# Reading a nanobody interface on a cupin domain

The surface this nanobody covers is a set of β-strands and neighbouring loops, where nonpolar side chains lie among acidic ones. It belongs to the target, an (S)-ureidoglycine aminohydrolase cupin domain-containing protein from Actinomycetes.

Target sequence: MTDHLLAPNAVLQGADVALADNPLAPEDVVAGSPRSGIVSLAAVGDTEVGVWELGVGVVQDTEVDEAFVVLSGEATVDFADGTPSLELRAGSIGRLAAGARTTWTVRETLRKVYVA

Starting nanobody (VHH), 126 residues: QVQLQESGGGLVMTGGSLRLSCAVSGRAFDSLAIAWFRQAPGKEREFVSGMRILLDKTYSADSVKDRFTISRDKTKNTVYLQMNSLKPEDTAVYYCAAGFSHKAGGTFPESNMYYWGQGTQVTVSS

Folding the sequences together gives this model.
């Protein structure tokens, strides 16, 4: 049986959720020594709700289709294709397209809730 | 850390069937996506079929979706690939791979699969 960390009719505090280590490929770390964490909390229909975190540094990534809400932290997301950058802070609600090539410049450890 | 161990490969005649197994050990199984990739000699490794564990949702490449089925044993951390109606073109080393479910999305990019088994050979003879 699949156990959801966030049960129906329950609540977690996103800031307090324990995360599993999310390895970063060395070639994706542009600057600093950031750590990343991630955990899946629940399935809602065909989507997953979870928490993701990235520490201070500069990291490249290939995105998946997702929406997110930033809980804490500060970062800039730059796009390789020239799409205008995103400036993220607590309360930011954002969307990322599958396949987007991004560079995250994290100035304060960023924690977000995602739906994907 | 996540560790993956494939089994079940071998030699089979065209039209035959094989079942591959991937035993997954380590923490956070429910946060994982588990996928099968394959690499034929001289070709790039390609996605075959995958599962996002928490969603209990499966995905297959168009070339195999009518013949291959991914499943899992809900009592243990094992994922299976049932391969039916095998063709010589299916000959390859088959790898079990894992990444976090979020990073797999619906397309299972190889670069987002951080853990890999050693592979198991499948050979389909005429």

Every structure and binding effect described here is a computed prediction, not a measurement. Residues are numbered sequentially along each chain, without an antibody numbering scheme.

All three binder loops take part at the start. In CDR1, D30 and S31 hydrogen-bond to the target's backbone. In CDR2, R52 pairs with target E48, while L54 and L55 supply nonpolar contact. CDR3 contributes the run F100, S101, H102 and K103. Each variant is made from the best design so far, called the reference, and is compared with it. The starting design is the first reference.

## 1. S31→Y

Modeling suggests that the binder retains about the same affinity upon S31→Y. The serine in CDR1 hydrogen-bonds to the backbone of target S40. Tyrosine instead rests against S40 and bonds to the backbone of target D3. Nearby, binder L54 trades target S40 and A42 for E48, and binder R72 loses its bond to target T2, while binder P109 picks up target T62 and V64. The gains and losses appear to cancel, and the reference stays.

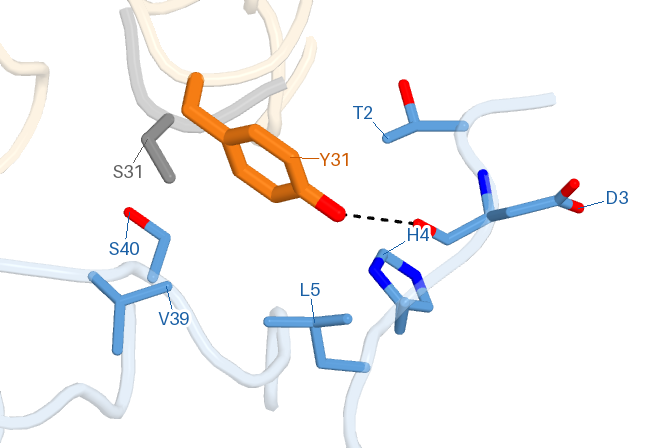
S31→Y near target D3, H4 and S40, with the old side chain in gray, the new one in orange and target residues in blue. In every panel, a dashed line is a polar contact in that particular model; some don't hold up in repeat predictions, and the text doesn't count them.

## 2. K103→H

The variant carrying K103→H is predicted to bind about as strongly as the reference. In CDR3, the lysine forms a salt bridge with target D61 and a hydrogen bond to the backbone of target T62. Histidine, shorter and mostly uncharged, gives up both and bonds to target N22. Either the new bond compensates or the salt bridge contributes little, as is common for charge pairs exposed to water. K103 remains in the reference.

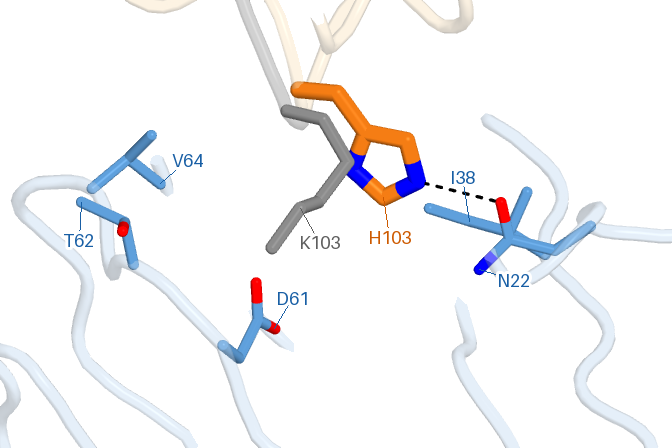
K103→H with target N22, D61 and T62.

## 3. S31→G

S31→G leaves predicted binding essentially unchanged. Glycine has no side chain, so the hydrogen bond to target S40 disappears and only a faint contact is left. With both a large ring and no side chain tolerated here, the serine's bond looks dispensable. The substitution is not kept.

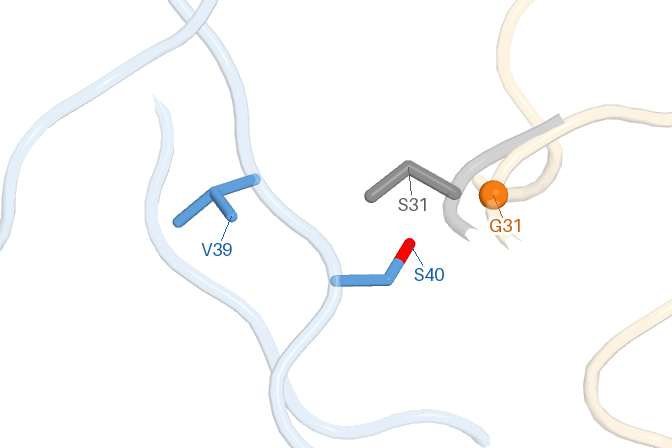
S31→G beside target V39 and S40.

## 4. F100→P

Next is F100→P, which the model marks as a probably weaker binder. The phenylalanine in CDR3 lies against target A20, N22 and I38, whereas proline only grazes N22 and I38. Binder S31 and L54 also lose their contacts with target S40. The likely cost is the missing aromatic surface, although proline also restricts the loop's backbone, and this variant cannot separate the two effects. F100 stays.

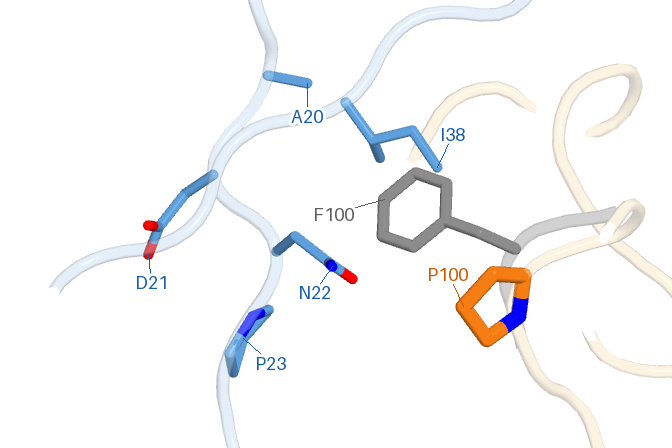
F100→P with target A20, N22 and I38.

## 5. S31→D

Upon S31→D, modeling suggests, the binder loses affinity for the target. Aspartate gives up the serine's bond to target S40 and makes little contact of its own. That alone is a poor explanation, since glycine loses the same bond harmlessly. More plausibly, a negative charge is unwelcome against an already acidic surface. Farther away, binder H102 loses its hydrogen bond to target E66, which may also contribute. The reference keeps S31.

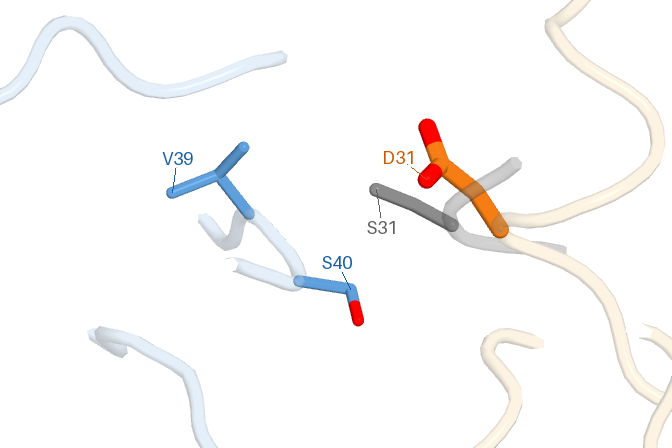
S31→D beside target V39 and S40.

## 6. S101→L

With S101→L, the binder is expected to bind far more weakly than the reference. The small hydroxyl side chain in CDR3 hydrogen-bonds to target E48. Leucine cannot make that bond and needs more room. The model finds no reliable placement for this variant, so its contacts cannot be read, and crowding beside E48 is only a reasonable guess. The serine is retained.

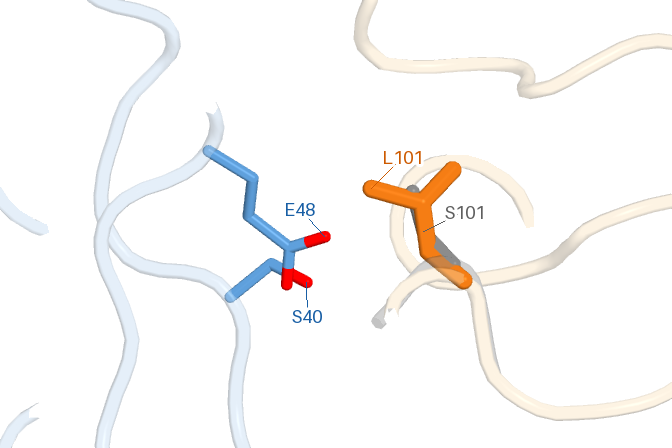
S101→L with target S40 and E48.

## 7. L54→Q

L54→Q weakens predicted binding. The leucine in CDR2 sits against target T2, H4, S40 and A42. With glutamine, the nanobody takes a different pose, in which position 54 touches target V64 and bonds to the backbone of target D65. These contacts belong to another arrangement altogether, so they are not additions to the old interface. A longer, polar side chain seems a poor match for the original spot, and the reference is unchanged.

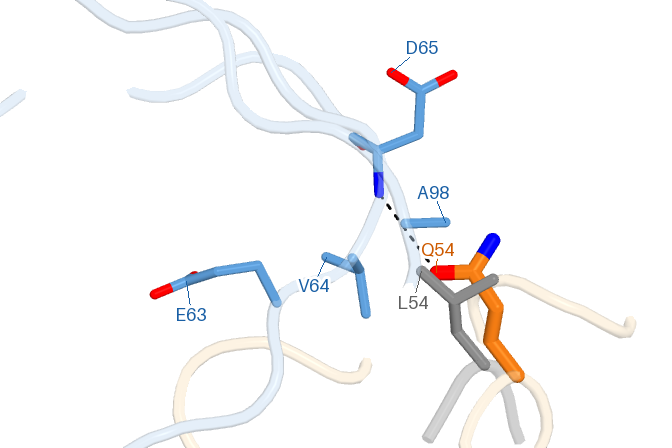
L54→Q with target E63, V64 and D65, the old binder laid onto the new pose.

## 8. H102→Y

For H102→Y, the computed verdict is a much stronger binder. The histidine in CDR3 contacts target I38, V64, E66 and Y114, and hydrogen-bonds to E66. Tyrosine keeps all of this, extends to target W52 and A116, and adds a hydrogen bond to target K112. Binder K103 also gains contact with target I38, while binder L54 shifts from target S40 and A42 toward E48 and binder S31 loses its bond to S40.

The larger ring probably fills a partly nonpolar pocket more completely. Its hydroxyl can both donate and accept hydrogen bonds, which suits a site offering glutamate and lysine together. This variant becomes the reference.

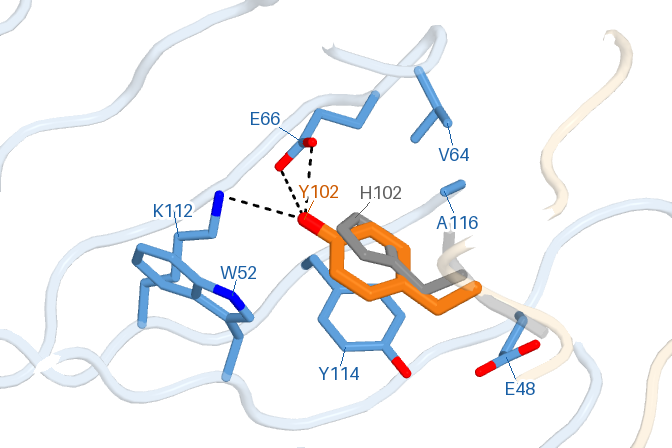
H102→Y among target W52, V64, E66, K112, Y114 and A116.

## 9. S101→L with Y102 present

Modeling suggests a large loss of affinity when S101→L is made in the new reference. Leucine forfeits the bond to target E48 and finds no stable partner. The pose shifts, binder R52 loses its bond to the backbone of target A116, and binder L54 and L55 lose target H4 and D46, respectively. New contacts around target S40 and L41 evidently do not compensate. The tyrosine next door does not make leucine acceptable, so S101 stays.

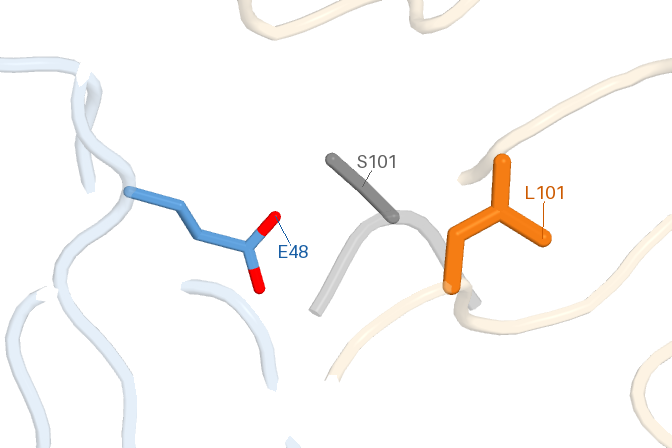
S101→L beside target E48.

## 10. Y102→E

The Y102→E variant is predicted to bind far more weakly than the reference. Of the tyrosine's nonpolar contacts, glutamate keeps only target V64 and Y114, and the hydrogen bonds to target E66 and K112 are gone. It also brings a negative charge close to E66. Lost packing and repulsion probably act together, and the tyrosine is retained.

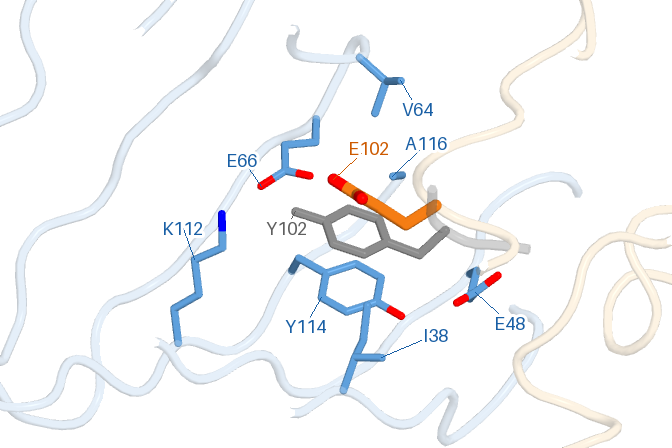
Y102→E with target V64, E66, K112 and Y114.

## 11. Y102→T

Y102→T greatly weakens modeled binding. Threonine touches only target A116 and makes neither of the tyrosine's hydrogen bonds. The flanking binder residues suffer too, with F100 losing target A20 and D21, and K103 losing target I38. Because threonine is neutral, repulsion is not needed to explain a large loss at this position. A hydroxyl seems of little use without the ring that fills the pocket and carries it to its partners. Y102 stays.

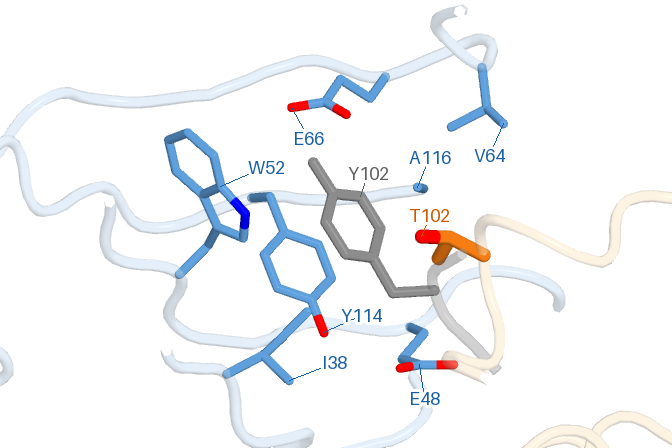
Y102→T with target I38, W52, E66, Y114 and A116.

## 12. S101→R

S101→R comes out as a probably much weaker binder. Arginine replaces the serine's bond to target E48 with salt bridges to target D61 and E66, which sounds attractive on an acidic surface. However, the pose shifts, binder F100 loses target A20 and D21, and binder Y102 loses target I38. Together with the leucine variants, this suggests that a bulky residue at 101 unseats the loop, whether or not it is charged. The reference stands.

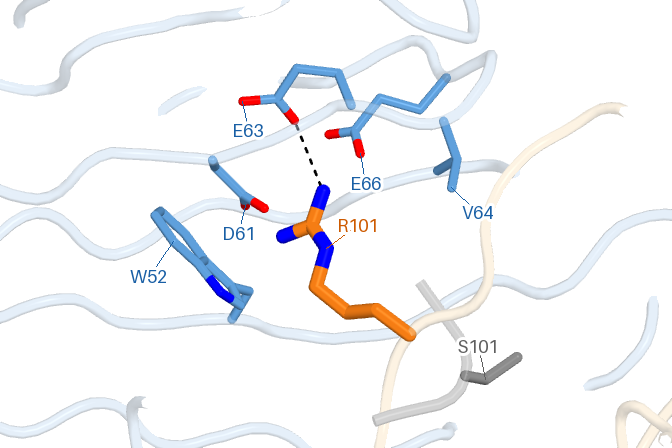
S101→R with target D61 and E66, the old binder laid onto the new pose.

## 13. L55→R

Modeling suggests that the binder loses much of its affinity upon L55→R. The leucine in CDR2 lies along target A43, D46, T47 and E48. The acidic residues might seem to invite arginine, but no trustworthy pose emerges, so there are no new contacts to explain the result. Possibly this stretch needs a snug nonpolar partner more than a complementary charge. L55 is kept.

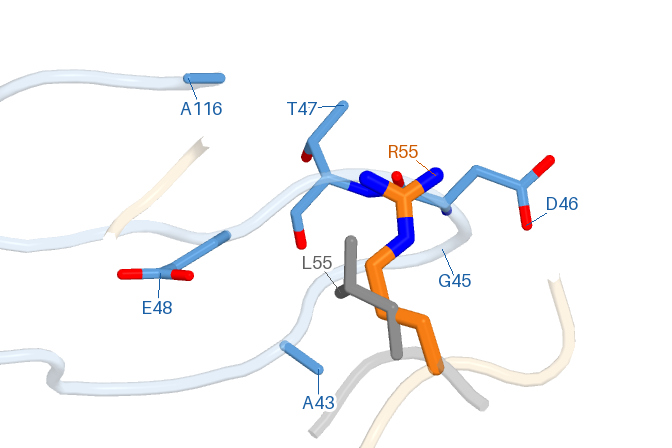
L55→R near target A43, D46, T47 and E48, the variant laid onto the earlier design's pose.

## 14. L54→Y

With L54→Y, computed binding is far weaker than that of the reference. Here the leucine contacts target H4, A43 and E48. Tyrosine keeps H4 and A43, adds A42 and hydrogen-bonds to H4, but loses E48. In CDR3, meanwhile, binder F100 loses target D21, Y102 loses target V64, and K103 loses target I38. The bulky ring may settle locally at the expense of the other loop's fit. It is not carried forward.

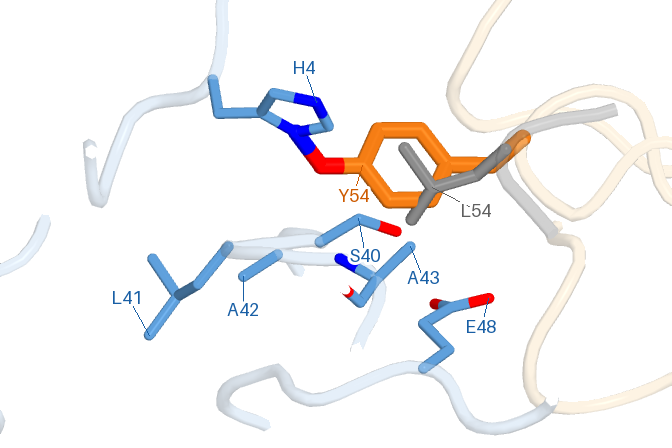
L54→Y with target H4, A42, A43 and E48.

## 15. L54→V

L54→V strengthens predicted binding. Valine keeps target H4 and E48, and exchanges A43 for S40 and A42. CDR1 gains as well: binder D30 hydrogen-bonds to target H4, and binder S31 recovers its bond to the backbone of target S40. A compact nonpolar side chain probably lets both loops sit closer, a reading that also fits the losses with the longer glutamine and the bulkier tyrosine. This variant becomes the reference.

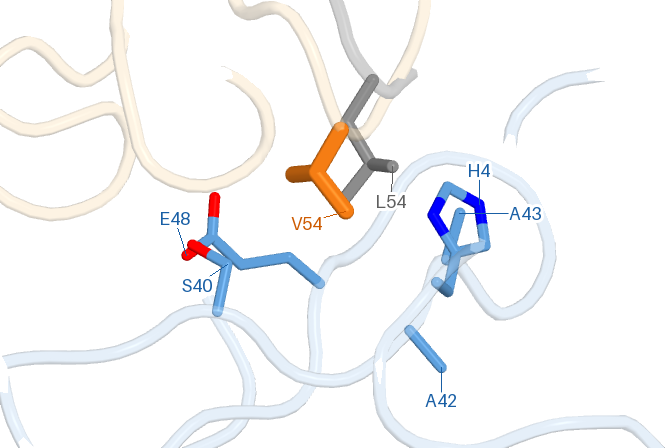
L54→V with target H4, S40, A42 and E48.

## 16. R52→D

The prediction for R52→D is a much weaker binder. The arginine in CDR2 forms a salt bridge with target E48 and a hydrogen bond to the backbone of target A116. Aspartate, short and oppositely charged, holds no lasting contact with the target. The pose shifts, binder D30 and V54 both lose target H4, and V54 also loses target A42. The arginine's charge and reach probably help anchor this side of the interface, and it is retained.

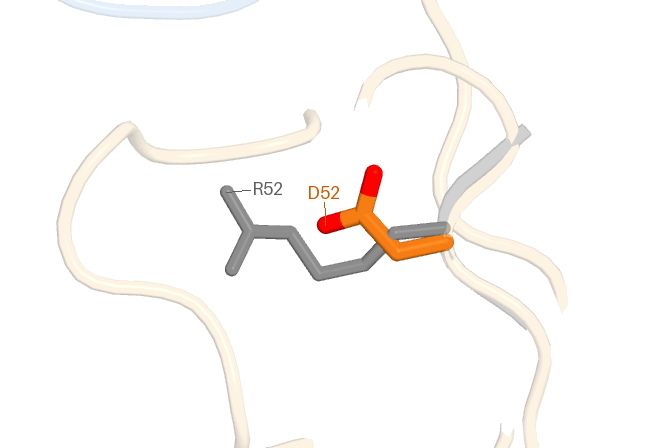
R52→D with the old binder laid onto the new pose, where no target residue lies close enough to be drawn.

## What this target wants from a binder

The best design overall is variant 15, which carries H102→Y and L54→V. It is predicted to bind far better than the starting nanobody, and its interface is modeled with confidence.

Final sequence: QVQLQESGGGLVMTGGSLRLSCAVSGRAFDSLAIAWFRQAPGKEREFVSGMRIVLDKTYSADSVKDRFTISRDKTKNTVYLQMNSLKPEDTAVYYCAAGFSYKAGGTFPESNMYYWGQGTQVTVSS

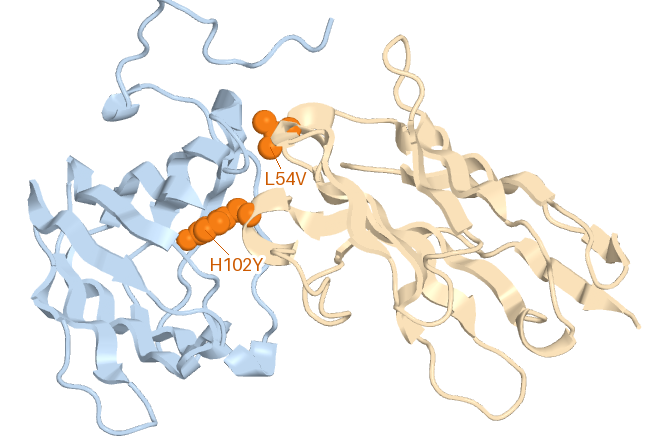
The whole final complex, with the target in pale blue, the binder in pale orange and the side chains that differ from the start as orange spheres.

In CDR3, the predictions favor tyrosine at binder position 102, with its ring among target I38, W52, V64, Y114 and A116 and hydrogen bonds to target E66 and K112. Beside it, they favor the small serine at 101, bonded to target E48, and phenylalanine over proline at 100, against target A20 to N22 and I38.

In CDR2, they favor arginine at binder position 52, which also engages target E48, a compact valine at 54, and leucine over arginine at 55. Binder positions 31 and 103 look more forgiving, the first accepting tyrosine or glycine and the second histidine, though these were tried only in the starting design.

The predictions disfavor acidic residues at binder positions 31, 52 and 102, a short side chain at 102, bulk at 101, and long polar or aromatic residues at 54. Adding positive charge is no shortcut on this acidic surface, as arginine at 55 and at 101 illustrates. In these models, a new hydrogen bond or salt bridge tends to help only when the surrounding loops stay well seated.